# Side-chain swaps in a nanobody against a phage gp6-like connector protein

The target was a phage gp6-like head-tail connector protein from Brucellaceae: MSLSRRRASTVAVDLDRLKRHLRIEFDDEDTELEGYLAAAQGSALRYMNRDTVPAGAEAEVDAAVLLIAGDLYENRERQSTAELFENRSARWLLDPYRLLRI

The starting binder was a 122-residue nanobody: EVQLVESGGGVVQPGGSLRLSCAASGFTSDIYFMYWYRQAAGIERELIASINSRDIIYYVDSVKGRFTISRDNSENTMYLQMNSLRAEDTGLYYCASLEIDFDGGTSVNPYWGQGTLVTVSS

Structure prediction before any mutation:
Amino acid sequence: MSLSRRRASTVAVDLDRLKRHLRIEFDDEDTELEGYLAAAQGSALRYMNRDTVPAGAEAEVDAAVLLIAGDLYENRERQSTAELFENRSARWLLDPYRLLRI
Amino acid sequence: EVQLVESGGGVVQPGGSLRLSCAASGFTSDIYFMYWYRQAAGIERELIASINSRDIIYYVDSVKGRFTISRDNSENTMYLQMNSLRAEDTGLYYCASLEIDFDGGTSVNPYWGQGTLVTVSS
């Protein structure tokens, strides 16, 4: 129920942008791709310890979300999930916006 | 093609000041972010300051109030003014950048300078 509203509020990085990033032109995996987007946004916000994208950092967060979602997609068929994705570029993009311990 | 060249490192007494420069060239995107990292001996590099394409600035707590990041209007040179230096500020200081291009697929391209050494001797 509230899930659809949350998806609407994350419109900046939508399915079309992810498919363009991955160079996907088919629709067969759209439901899975939307799941990867939601997971990627949640991961970016959790990494920053934030509820919302910081004002002025939308480009960094958009790029990070696309990279994370792309890695989730590419790792969906890999054998070792224990060495699962650590995207150095996504961390670099988000690091300045982390709300760290005071 | 992107090149980052640091300068301004040296030896300084505690309480002193240094100004680091990072001369940048070769960016083809309007969206790029500039970073200062430092690395003390035996420790991983740590992010200490950054400035994004919209002039949003970050500092790690240990340098807030002492260090100031800036860039000139040409966007070709970034600076780090370091005041009230302490022994723990000793290390190799790196300029780094991420360039983002959203055309087609998203590409995020990292670049690193060679580092400039700062020594604060007590």

The site combined a largely nonpolar helical surface, including target Ala63, Leu66, Leu67, Trp92 and Leu93, with polar His21 and Glu60 and loops carrying Gly56, Pro96 and Tyr97. All structures and outcomes here were computed, and no binding was measured. Numbering is sequential along each chain and follows no antibody scheme.

1. The first candidate, N52P, replaced a CDR2 asparagine that hydrogen-bonded to target Glu60, Tyr97 and the backbone of Gly56. It was predicted to bind less tightly than the starting design. The variant could not be placed reliably on the target, perhaps because proline cannot supply those bonds.

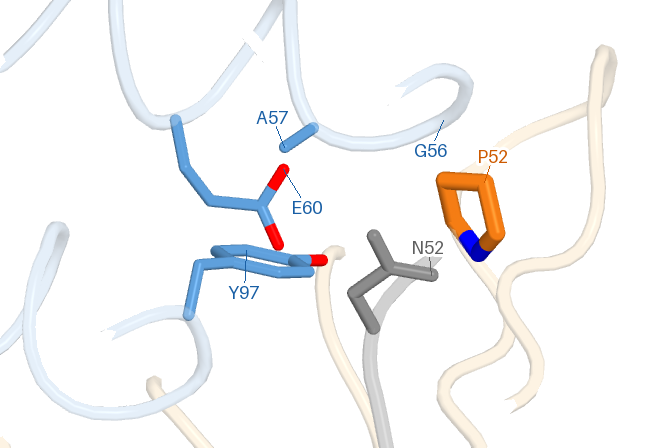
N52P is shown with the old side chain gray, the new one orange, and target Gly56, Glu60 and Tyr97 blue. In every panel, a dashed line is a polar contact in that particular model; some don't hold up in repeat predictions, and the text doesn't count them.

2. T106V changed a CDR3 threonine that lay against target His21, Ala63 and Leu66, its backbone hydrogen-bonded to His21. In the prediction it outperformed the running best and was carried forward. Valine kept all of this and also reached target Leu67. Trading a hydroxyl for a methyl, with little change in shape, probably suited this nonpolar patch.

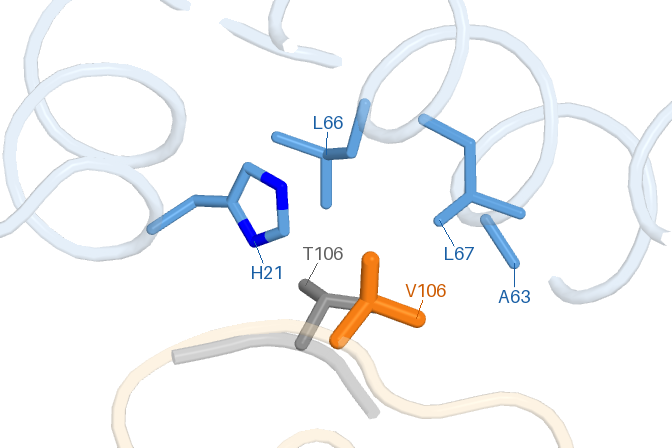
T106V is shown with target His21, Ala63, Leu66 and Leu67.

3. Y58T shortened a CDR2 tyrosine that rested on target Pro96. Predicted affinity went up, and the swap was kept. Threonine touched both Pro96 and Tyr97, suggesting that a compact side chain fitted this target loop more easily.

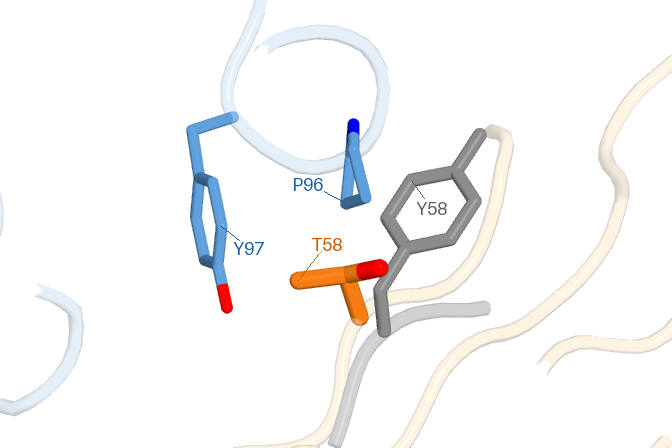
Y58T is shown with target Pro96 and Tyr97.

4. V106Q put a longer, polar side chain where valine met target His21, Ala63, Leu66 and Leu67. The binder showed a computed loss in affinity. Glutamine hydrogen-bonded to the Ala63 backbone but gave up His21 and Leu67, while binder Ile100 and Phe102 lost some packing. The new bond apparently did not repay that disruption.

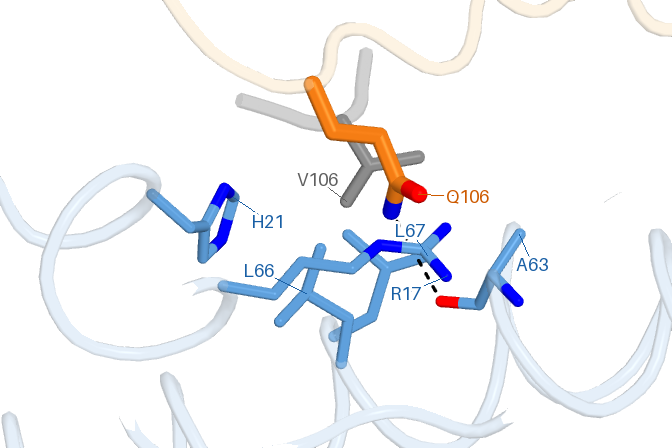
V106Q is shown with target His21, Ala63, Leu66 and Leu67.

5. R54V replaced a CDR2 arginine that, in the running best, only grazed target Gly56 and Glu58. The variant was modelled as about as good a binder and was not kept. Valine settled against Gly56, and the charge seemed dispensable.

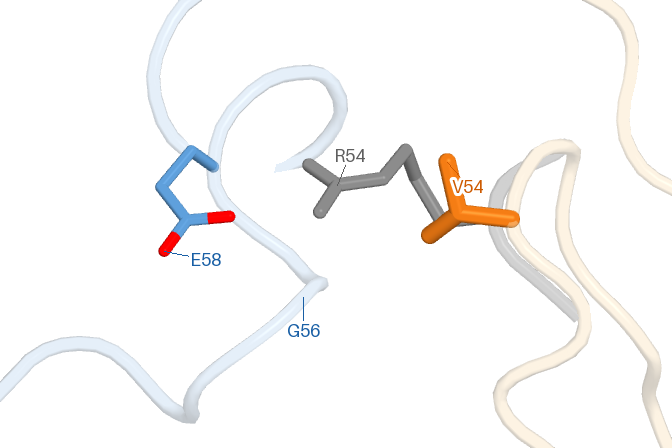
R54V is shown with target Gly56 and Glu58.

6. R54L exchanged the same arginine, loosely placed by target Gly56 and Glu58, for leucine. This candidate was predicted to bind about as tightly as the running best, so arginine stayed. Leucine also leaned on Gly56, a contact that appeared to add little.

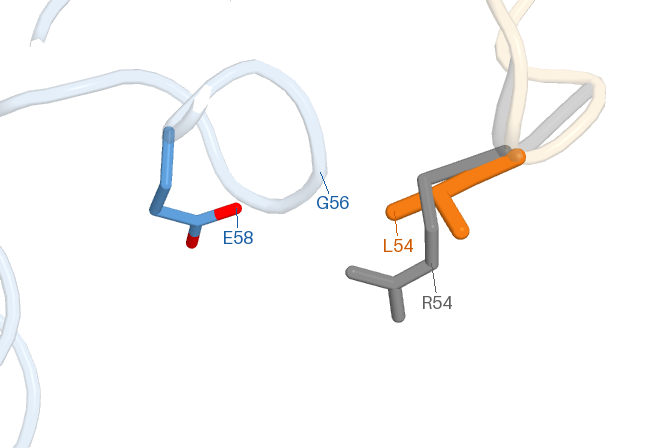
R54L is shown with target Gly56 and Glu58.

7. G105I added a side chain to a CDR3 glycine that brushed target His21. It roughly matched the running best in the prediction and was set aside. Isoleucine packed against target His21 and Arg23, and the backbones of binder Phe102 and Gly104 gained hydrogen bonds to target Arg17. Binder Val106 lost target Leu67, however, which may have cancelled the gains.

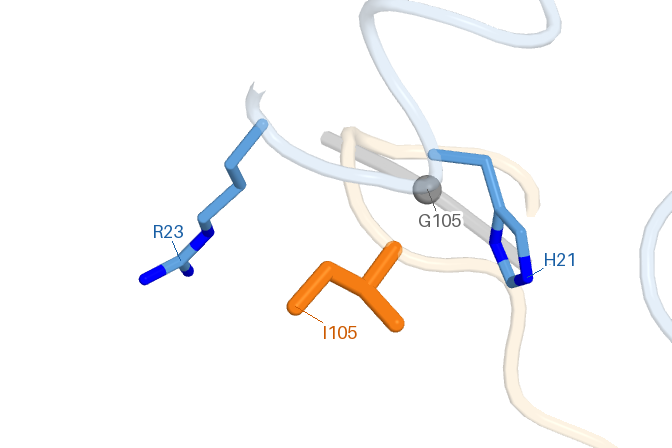
G105I is shown with target His21 and Arg23.

8. V106F placed an aromatic ring where valine sat among target His21, Ala63, Leu66 and Leu67. Computed affinity went down. Phenylalanine touched the same residues, but the backbone hydrogen bond to His21 disappeared, as it had with glutamine. Larger side chains probably pushed the binder's backbone out of position.

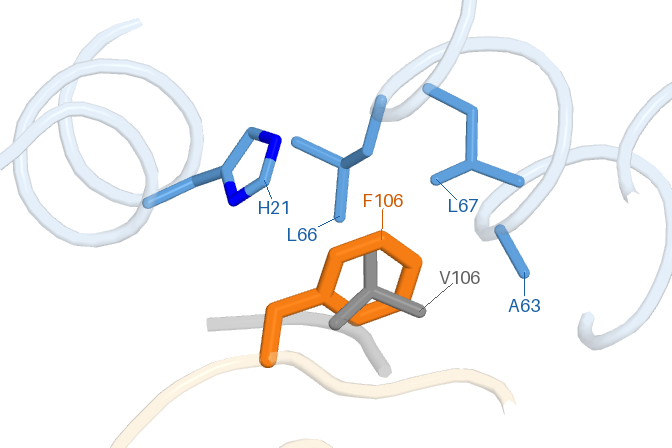
V106F is shown with target His21, Ala63, Leu66 and Leu67.

9. N52V put valine in place of the asparagine bonded to target Gly56, Glu60 and Tyr97. The binder showed a large predicted loss in affinity, and no dependable bound arrangement emerged. Taken with the proline result, this pointed to the amide's hydrogen bonds as an anchor of the interface.

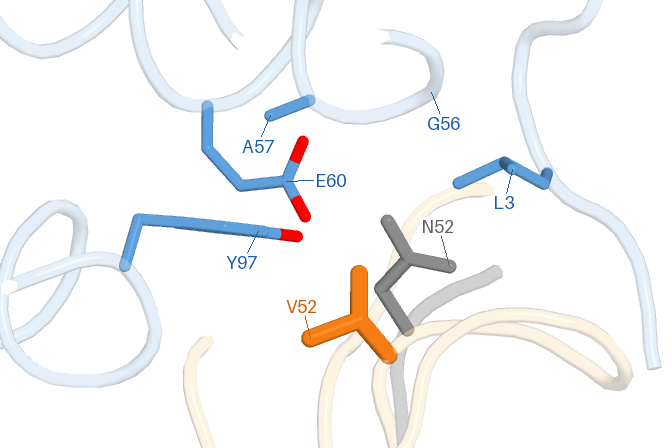
N52V is shown with target Gly56, Ala57, Glu60 and Tyr97.

10. L98Y enlarged a CDR3 leucine lying against target Trp92 and Leu93. The variant was modelled as a worse binder than the running best. Tyrosine retained only Trp92, and binder Phe33 also lost target Leu93, so the ring probably disturbed the close fit against this helix.

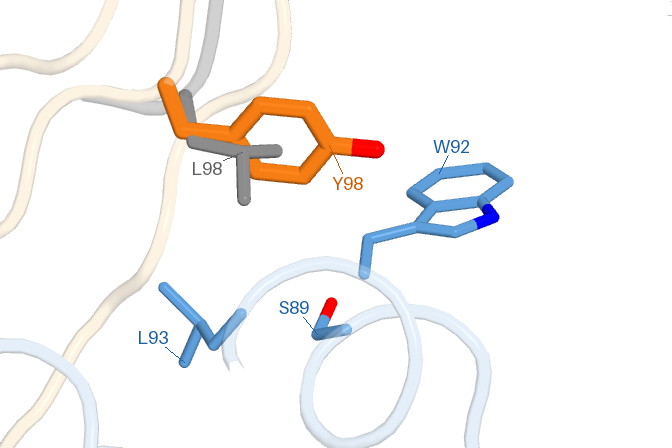
L98Y is shown with target Ser89, Trp92 and Leu93.

11. F102V trimmed a CDR3 phenylalanine that covered target Ala59, Ala63 and Leu66. It was predicted to bind about as tightly as the running best and was not adopted. Valine made no lasting contact, and binder Ile100 and Val106 lost some packing too. The contacts did not explain why this cost so little.

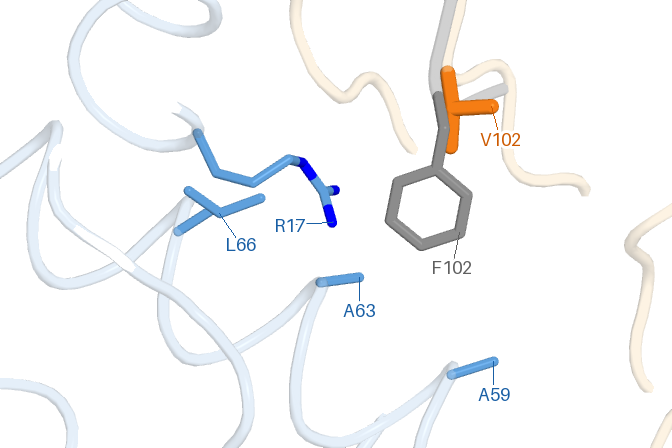
F102V is shown with target Ala59, Ala63 and Leu66.

12. S50G removed a small CDR2 side chain that touched target Pro96. The candidate came out about level with the running best in the prediction, and serine stayed. Glycine had no persistent contact with the target, implying that serine's had contributed little.

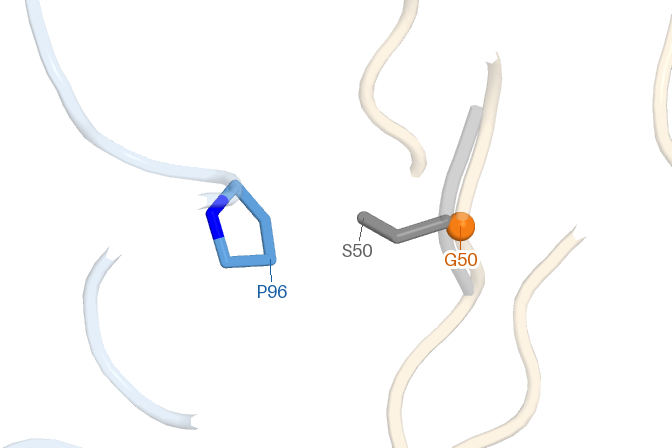
S50G is shown with target Pro96.

13. G104Y replaced a CDR3 glycine that skimmed target Arg20 and His21. Predicted affinity held steady, and the swap was dropped. Tyrosine made only glancing contact with those residues and target Arg23, as one might expect at the rim of the interface.

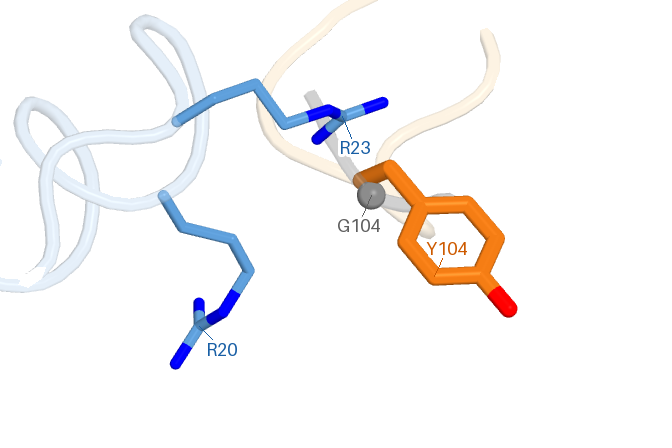
G104Y is shown with target Arg20 and Arg23.

14. I56F altered a CDR2 isoleucine that sat against target Gly56. The binder showed a computed loss in affinity relative to the running best. Phenylalanine contacted target Tyr97 instead, which apparently did not make up for leaving the backbone at Gly56 less covered.

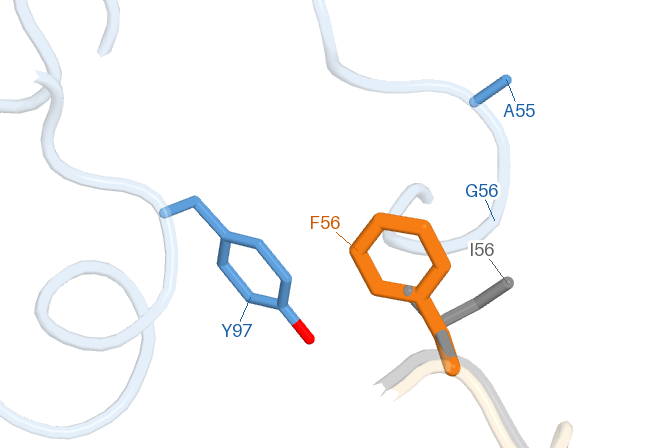
I56F is shown with target Ala55, Gly56 and Tyr97.

15. F33M exchanged a CDR1 phenylalanine, packed against target Glu60 and Leu93, for methionine. The variant was predicted to be a better binder and became the running best. Methionine kept both contacts and added target Pro96 and Tyr97. Binder Tyr35 gained a hydrogen bond to the backbone of target Trp92, while binder Ile100 shifted from target Ala63 to Glu60. A flexible chain probably let the surfaces settle together better than the rigid ring had.

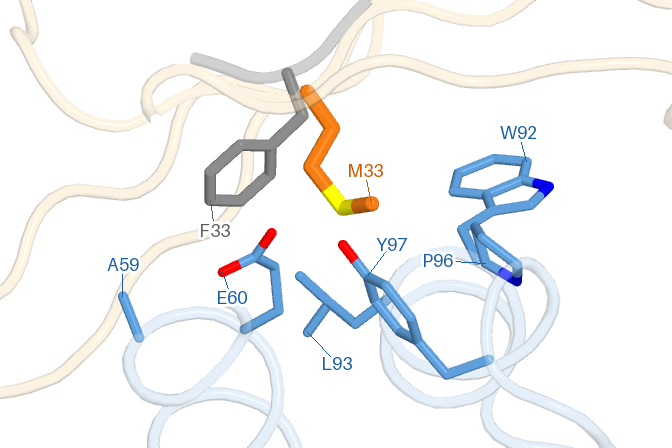
F33M is shown with target Glu60, Trp92, Leu93, Pro96 and Tyr97.

16. S50L enlarged the serine beside target Pro96, now with binder Met33 in place. It was predicted to bind less tightly than the running best. Leucine reached target Pro96 and Tyr97, but Met33 lost both, and binder Tyr35 lost its hydrogen bond. Leucine seemed to compete for space that methionine had used better.

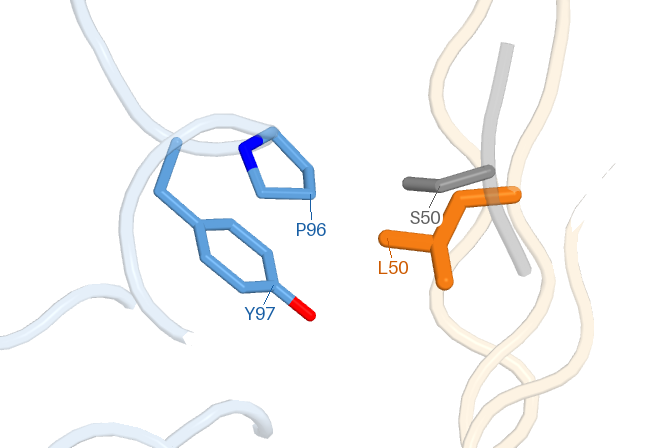
S50L is shown with target Pro96 and Tyr97.

The best design overall was candidate 15, carrying T106V, Y58T and F33M. It was predicted to be far better than the start, with moderate confidence in its modelled interface.

Its sequence was: EVQLVESGGGVVQPGGSLRLSCAASGFTSDIYMMYWYRQAAGIERELIASINSRDIITYVDSVKGRFTISRDNSENTMYLQMNSLRAEDTGLYYCASLEIDFDGGVSVNPYWGQGTLVTVSS

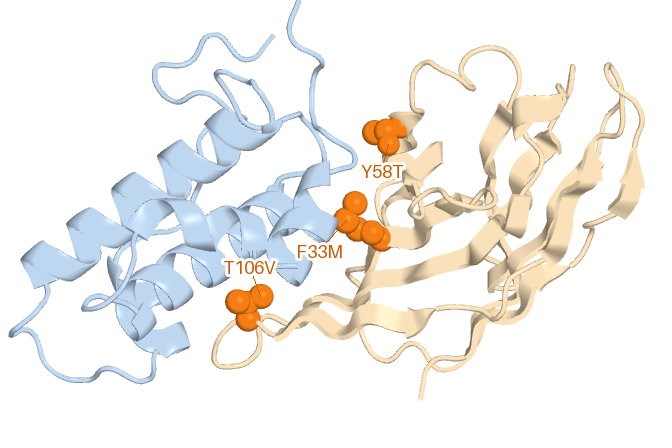
The final complex is shown with the target pale blue, the binder pale orange and the changed side chains as orange spheres.

For this target, the predictions favored a polar anchor beside closely fitted, mostly nonpolar side chains. The anchor was binder Asn52, bonded to target Gly56, Glu60 and Tyr97. In CDR3, they favored a small, branched Val106 against target Ala63, Leu66 and Leu67, with its backbone bond to His21 intact, and an aliphatic Leu98 against target Trp92 and Leu93. Around target Pro96 and Tyr97, they favored the binder's flexible Met33, compact Thr58 and a small residue at 50, with Ile56 covering target Gly56 nearby.

The swaps tried at binder positions 54, 102, 104 and 105 made little predicted difference. The things to avoid were removing the amide at 52, placing aromatic rings at 56, 98 or 106, putting a long polar chain at 106, and crowding Met33 from position 50.